# Minibinder mutations against a Verrucomicrobiota N-glycosidase

The target is the riboflavin biosynthesis intermediates N-glycosidase from Verrucomicrobiota.

Target sequence: MNIQFRSSNPDERILSNFAATPFSISIGEETFQCASVEGFWQGLKSKGDMRKHIFLQSGLAAKKAGSGKKSDYFEIGGRKYRVGGKDHEALILEAIRQKILQNPRAADALRRSVGTLTHEVGGHSKPIFKMEKMLMALRRELFGH

Starting binder sequence: SKRLRHLIGNLGVTQILAAGSKQALKEMPEDAEDYQVIRNAYKDELADIKATKKAIKEEIKKL

A model of the two together, with the target as the first chain:
């Protein structure tokens, strides 16, 4: 199954980071509300109210909101994170976990999926973290396959 | 319950996103590049609203 937001297959759409799959996530002593994993990913690049606004975006709007922002570090929940580091990766995995746990249709799509998941969008998809690997790990953890 | 609070909050967010998607579809021509993408997103958001309302009802029954 190839995960992509532009797919005609609703299971491939909902497993995309772009999908509107609201979740809350706790980081340090704070709980944040997100509309999508993409909103979370892009919002980490900002601070304060701008971050919270971006967290509540999904789809193309979320990607656009984070466009052009670059930094080696970000801060959230009272901790400093290196972009691309292990702790950053753990935050993204936790966001995807909460998306799956808090959205019945997303959980059902992951449970129904079999075999290798891929994420090929626009011919060039080289993100710092491979969300399809995270999804396969979560599928194994939550559903045993 | 913490789970019930999560579901209610998530329902509210999805409802806002669905309203936004509906408005965006009204403002763009059907042959626009992203029309089908937003139409599919809107359909998914409506399905999520239904599924979340069902999950809320089931969670209330546990009380």
């Amino acid at each position: 199954m190839n995960i992509q937001f532009r797919s005609s297959n609703p299971d491939e759409r909902i497993l995309s980071n772009f999908a509107a799959t609201p979740f809350s996530i706790s980081i340090g002593e704070e709980t944040f509300q997100c509309a999508s994993v993409e909103g979370f990913w892009q919002g980490l690049k900002s601070k304060g109210d701008m971050r919270k606004h971006i967290f509540l975006q999904s789809g193309l709007a979320a990607k656009k909101a984070g466009s052009g922002k670059k930094s080696d570090y970000f801060e959230i929940g009272g901790r400093k994170y290196r972009v691309g580091g292990k702790d950053h990766e753990a935050l993204i995995l936790e966001a995807i976990r909460q998306k799956i746990l808090q959205n019945p249709r997303a959980a059902d799509a992951l449970r129904r999926s079999v075999g290798t998941l891929t994420h090929e969008v626009g011919g060039h998809s080289k993100p710092i973290f491979k969300m399809e690997k995270m999804l396969m790990a979560l599928r194994r953890e939550l559903f045993g396959h | 319950s913490k789970r019930l609070r999560h579901l209610i909050g998530n329902l509210g967010v999805t409802q806002i996103l669905a309203a936004g998607s509906k408005q965006a579809l009204k403002e763009m021509p059907e042959d626009a590049e992203d029309y089908q993408v937003i139409r599919n997103a809107y359909k998914d958001e409506l399905a999520d609203i239904k599924a979340t309302k069902k999950a809320i009802k089931e969670e209330i029954k546990k009380l």

All structures and effects here are computed rather than measured, with each outcome drawn from a comparison of predicted interfaces.

## Ala32 to Asp

Changing binder Ala32 to Asp is predicted to improve binding, and this mutant becomes the template, the design on which further mutations are made. Position 32 lies in a loop, where neither side chain keeps a lasting contact with the target, so the contacts do not explain the gain.

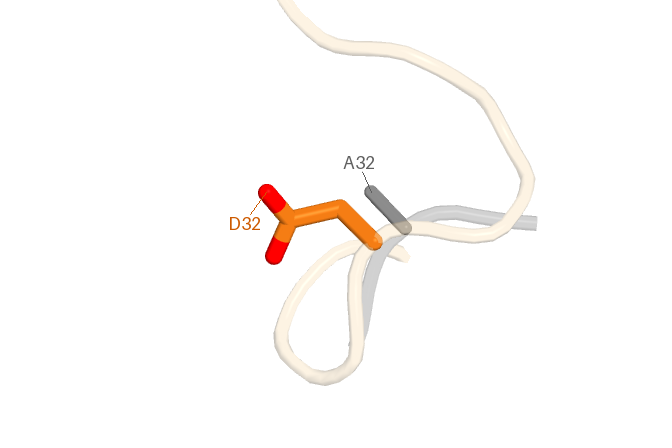
Ala32 to Asp, with the old side chain in gray and the new one in orange; target residues, blue when present, are too distant to be drawn. Each close-up shows one of several predicted models, with close polar atoms joined by dashes; only those that persist from model to model count as bonds in the text.

## Glu45 to Ile

With Ile in place of Glu45, in the binder's second helix, predicted affinity decreases sharply. Both side chains rest against target Ala20, so the contacts offer no clear cause. Ile branches at its beta carbon, right next to the backbone, and that shape may fit poorly at this helical site.

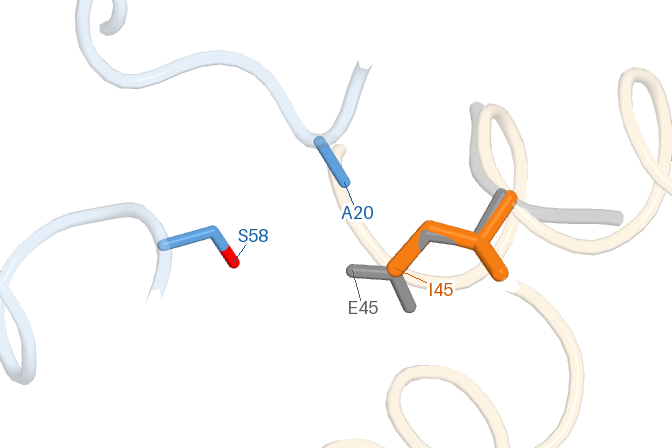
Glu45 to Ile, beside target Ala20 and Ser58.

## Ala55 to Pro

The Ala55 to Pro mutant ranks far worse than the template. Ala55, in the second helix, only grazes target Pro104, and the new proline has no persistent partner. So small a loss suggests a backbone effect: proline lacks the amide hydrogen that helical hydrogen bonding needs and may distort the helix.

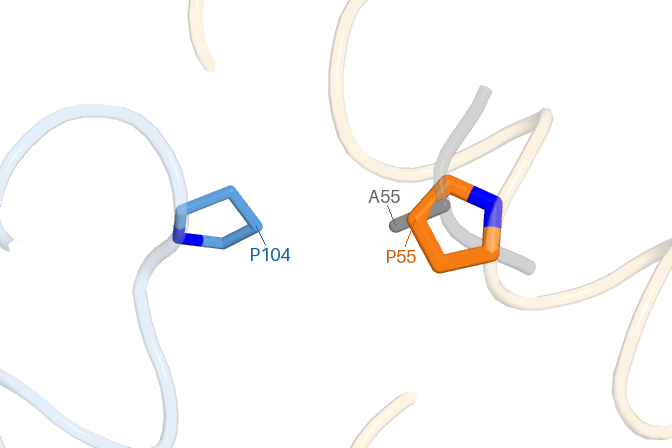
Ala55 to Pro, with target Pro104.

## Val37 to Asn

Replacing Val37 with Asn is predicted to destabilize the complex greatly. Either residue lies against target Phe5 and Arg6 from the second helix. Elsewhere, binder Asp44 gains a salt bridge to target Arg105, but binder Leu17 and Asp34 lose their packing with target Ala35 and Leu60, respectively. A polar amide probably suits the phenylalanine ring less well than valine does, shifting how the binder sits.

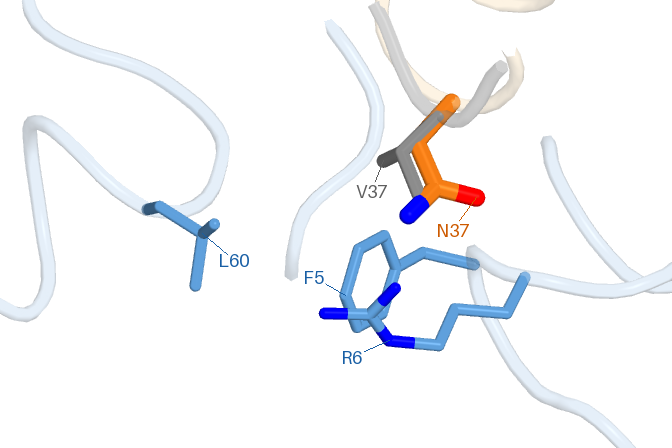
Val37 to Asn, among target Phe5, Arg6 and Leu60.

## Glu45 to Asp

Predicted binding is much reduced when Glu45 is shortened to Asp. The charge is the same, but Asp hardly reaches target Ala20, against which Glu packs. Binder Leu17 also parts from target Ala35, and binder Asp34 from target Leu60. Together with the Ile mutant, this suggests that reach and shape matter more here than charge.

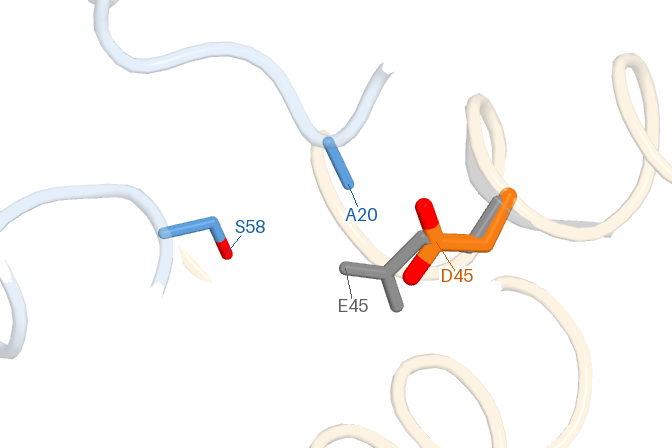
Glu45 to Asp, shown with target Ala20 and Ser58.

## Val13 to Thr

Exchanging Val13 for Thr in the first helix is predicted to impair binding. Valine nestles among target Pro22, Gln33 and Ala35, whereas threonine keeps Pro22 and Ala35 but loses Gln33. The two side chains are close in shape, so the likely cost is putting a hydroxyl in place of a methyl group on a largely nonpolar patch.

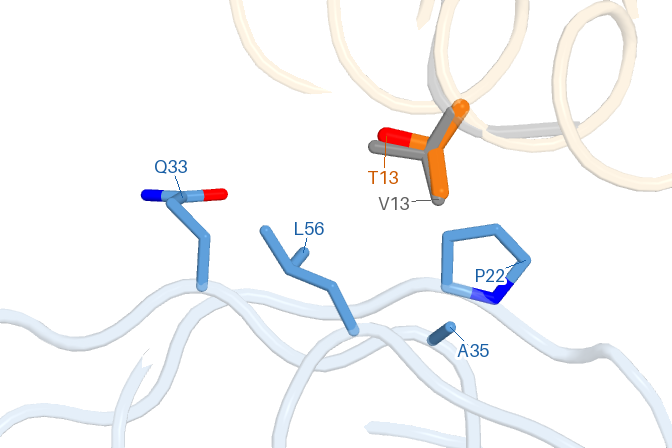
Val13 to Thr, near target Pro22, Gln33, Ala35 and Leu56.

## Asp48 to Ser

Predicted affinity increases when Asp48, in the second helix, becomes Ser. Asp lies against target Arg105 and forms a salt bridge with it, while Ser holds the same arginine through a hydrogen bond. Binder Val37 also gains packing with target Leu60. A smaller polar residue may let the helix settle better along its length. Ser48 joins Asp32 in the template.

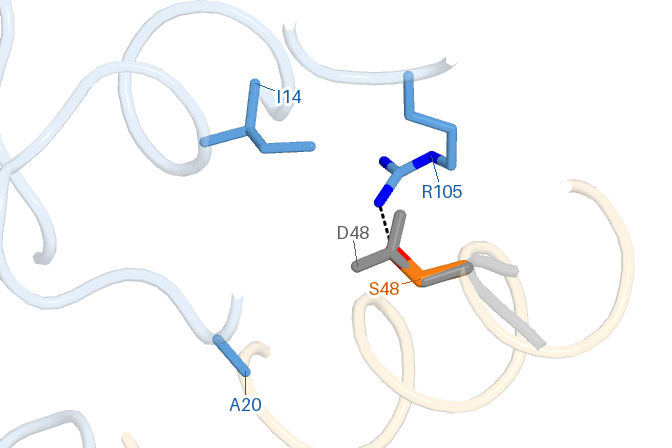
Asp48 to Ser, with target Ile14, Ala20 and Arg105.

## Glu30 to Lys

Swapping Glu30 for Lys leaves predicted binding essentially unchanged. Neither residue engages the target consistently from this loop position, which probably explains why even a charge reversal is tolerated. The template keeps Glu30.

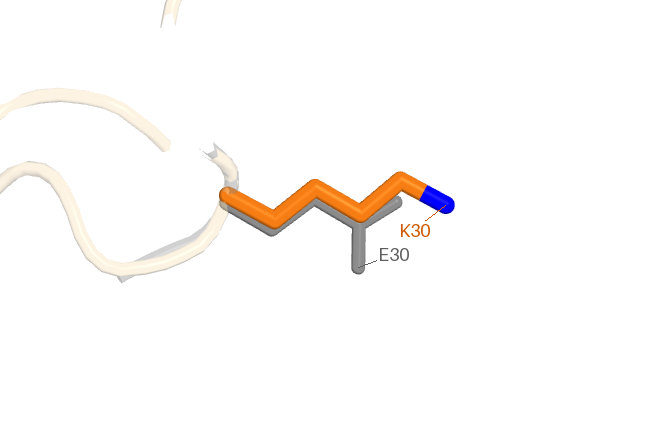
Glu30 to Lys, with no target residue near enough to appear.

## Ala41 to Leu

Enlarging Ala41 to Leu is predicted to impair binding severely. From the second helix, Ala only brushes target Phe5, while Leu packs against it. However, binder Leu17 loses target Ala35, and binder Asp34 and Val37 both lose target Leu60. The larger side chain seems to act as a wedge, making its own contact while holding neighboring surfaces apart.

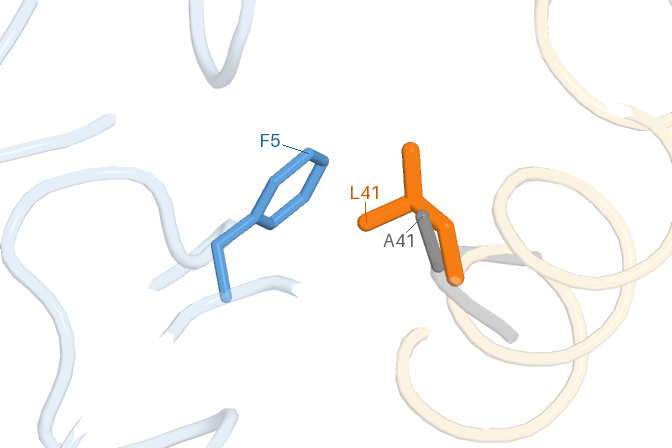
Ala41 to Leu, next to target Phe5.

## Glu45 to Met

The Glu45 to Met mutant ranks about level with the template and is not carried forward. Met takes over the packing with target Ala20, although binder Leu17 loses its own contact with that residue. The negative charge thus appears dispensable. Unlike Ile and Asp, Glu and Met are both long, flexible and well suited to helices, which may be what this site needs.

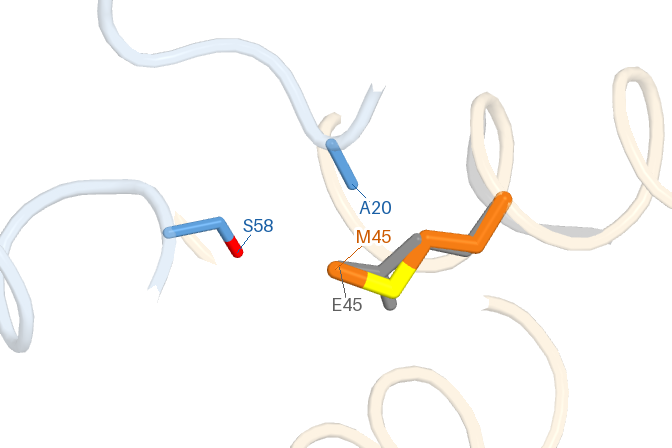
Glu45 to Met, alongside target Ala20 and Ser58.

## Ser48 to Leu

Putting Leu in place of Ser48 reduces predicted binding. The hydrogen bond to target Arg105 disappears, and Leu leans on target Pro22 instead. The first helix changes too: binder Leu17 picks up target Gln57, but binder His6 loses target Ser24 and Gln102, and binder Asn10 loses its hydrogen bond to the backbone of target Pro22. Bulk at position 48 plausibly dislodges this neighboring polar network.

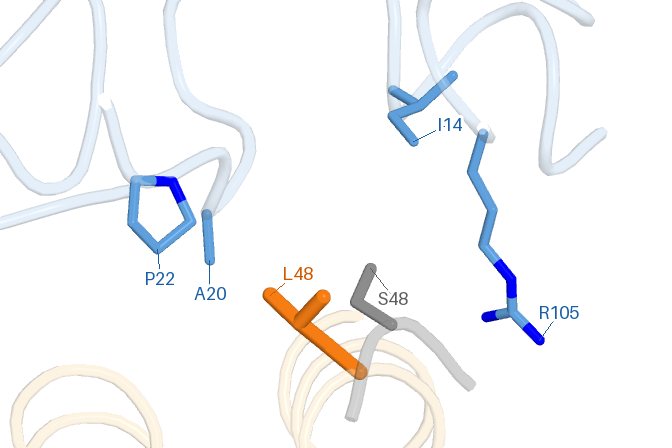
Ser48 to Leu, among target Ile14, Ala20, Pro22 and Arg105.

## Asp44 to Glu

Lengthening Asp44 to Glu makes predicted affinity decrease steeply. In the second helix, Asp forms a salt bridge with target Arg13 and a backbone hydrogen bond to target Arg105. Glu keeps these, adding packing with Arg13 and a salt bridge to Arg105. Binder Asp34 also pairs with target Lys64 and binder Ala41 meets target Phe5, while binder Leu17 loses target Ala20. These changes, mostly gains, do not account for the drop; perhaps the extra length is hard to accommodate.

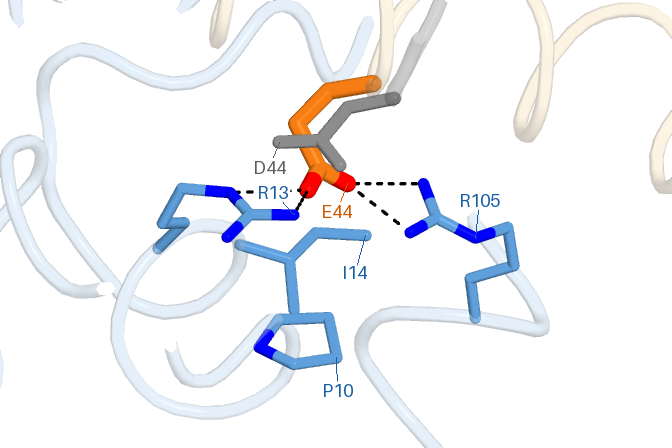
Asp44 to Glu, with target Pro10, Arg13, Ile14 and Arg105.

## Leu17 to Ile

Predicted binding is about the same with Ile substituted for Leu17. In the template, this first-helix leucine spans target Ala20, Ala35 and Ser58. Ile retains only Ala35, and binder Val37 loses target Leu60. A branched hydrocarbon of the same size apparently serves well enough despite these losses. Leu17 stays in the template.

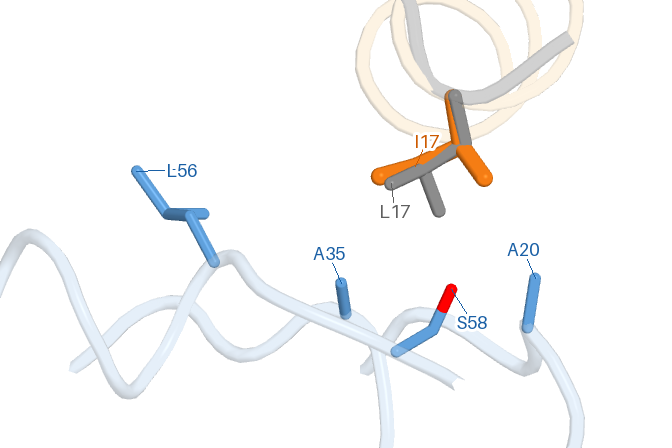
Leu17 to Ile, near target Ala20, Ala35, Leu56 and Ser58.

## Leu17 to Lys

Mutating Leu17 to Lys is predicted to destabilize the complex strongly. Lys still touches target Ala20 and donates a hydrogen bond to the backbone of target Leu56, but it gives up target Ala35 and Ser58. Binder Val37 again loses target Leu60. The new bond probably cannot repay the cost of replacing compact nonpolar packing with a flexible, charged chain.

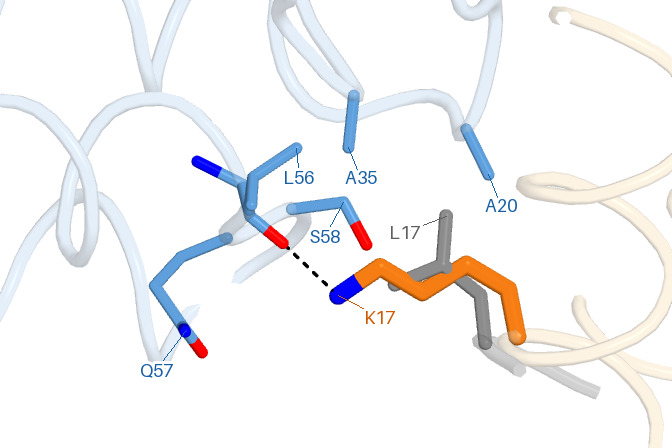
Leu17 to Lys, with target Ala20, Ala35, Leu56, Gln57 and Ser58.

## Asp44 to Ala

Trimming Asp44 to Ala gives a mutant that ranks far worse. Its placement on the target is too uncertain for new contacts to be described. Alanine cannot form the salt bridge with target Arg13, which may be an anchor for the binder. Given the Glu result, the site seems to need both a carboxylate and the short reach of Asp.

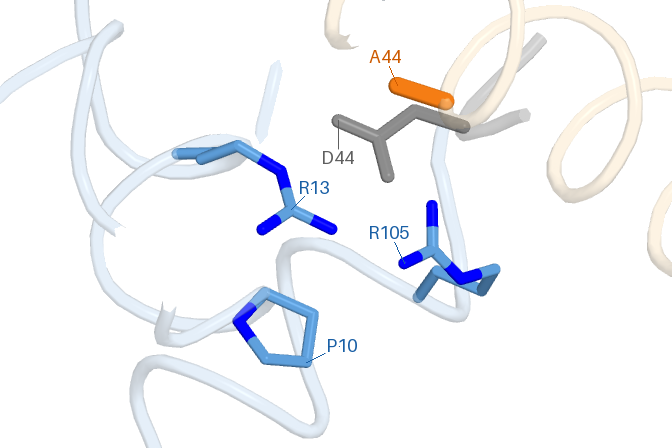
Asp44 to Ala, shown with target Pro10, Arg13 and Arg105.

## Leu17 to Met

When Leu17 becomes Met, predicted affinity decreases by a wide margin. Met stays against target Ala35 and Ser58 but leaves target Ala20, and binder Asp34 and Val37 both separate from target Leu60. Hydrophobicity alone therefore looks insufficient. Since Ile also loses Ala20 and is tolerated, the difference may lie in the compact, branched shape that Met lacks.

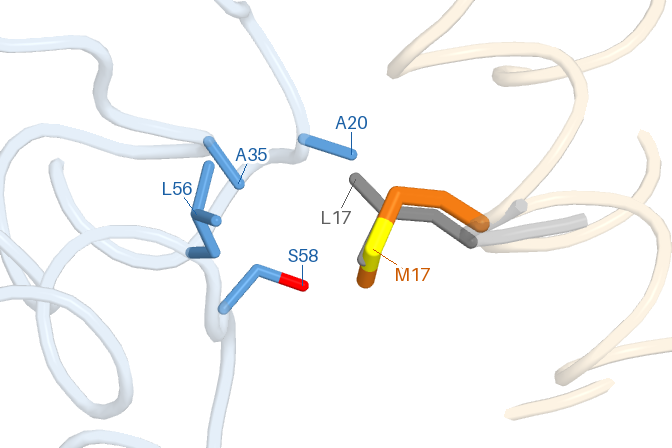
Leu17 to Met, beside target Ala20, Ala35, Leu56 and Ser58.

## Leu17 to Pro

Proline in place of Leu17 is predicted to impair binding greatly. It touches target Ala20, Ala35 and Ser58 just as leucine does, while binder Ala41 gains target Phe5 and binder Val37 loses target Leu60. With the local partners preserved, strain from proline in the first helix is a likelier cause than any change in contacts.

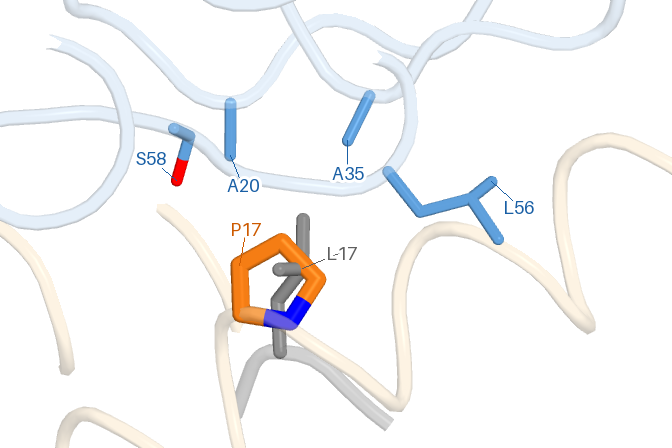
Leu17 to Pro, among target Ala20, Ala35, Leu56 and Ser58.

## His6 to Phe

The His6 to Phe mutation has little effect on predicted binding. From the first helix, His hydrogen-bonds to target Ser24 and rests against target Gln102, whereas Phe packs with both. Ring packing may make up for the missing hydrogen bond. The template retains His6.

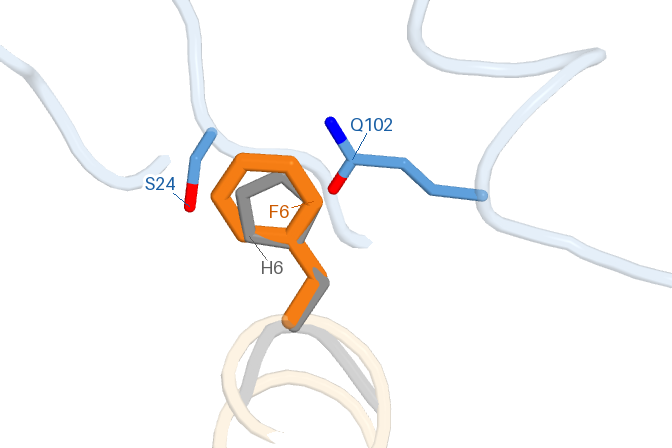
His6 to Phe, with target Ser24 and Gln102.

## The design with Ala32 to Asp and Asp48 to Ser

The best design carries Ala32 to Asp and Asp48 to Ser. It ranks better than the starting binder, and its interface is predicted with confidence.

Final binder sequence: SKRLRHLIGNLGVTQILAAGSKQALKEMPEDDEDYQVIRNAYKDELASIKATKKAIKEEIKKL

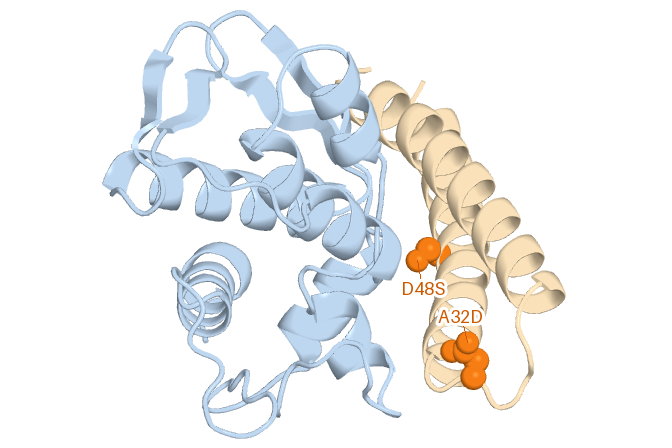
The whole final complex, with the target in pale blue, the binder in pale orange and the changed side chains, Asp32 and Ser48, as orange spheres.

## What the predictions favor against this target

On the binder's first helix, the predictions favor compact, branched nonpolar residues: Val13 against target Pro22, Gln33 and Ala35, and Leu or Ile at position 17 by target Ala35. Binder position 6 accepts either His or Phe. Binder Asn10 hydrogen-bonds to target Gln33, Gln102 and the Pro22 backbone, though no mutant tests it directly.

On the second helix, they favor Asp specifically at position 44, facing target Arg13, and a small polar Ser48 facing target Arg105. Nonpolar Val37 suits the patch around target Phe5, with a small Ala41 beside it. Binder position 45 does best with a long side chain, Glu or Met, over target Ala20. Binder Asp34, Asn40, Ala47 and Ala51 also meet the target's arginines, but their individual worth is untested. In the binder's loop, Asp32 is preferred to Ala for reasons the contacts do not reveal.

The predictions disfavor proline in either helix, polar replacements at binder positions 13, 17 and 37, Met at 17, added bulk at 41 or 48, Glu or Ala at 44, and Ile or Asp at 45. Extra contacts and salt bridges do not reliably raise predicted affinity here, and the size and shape of each side chain appear to be the better guide.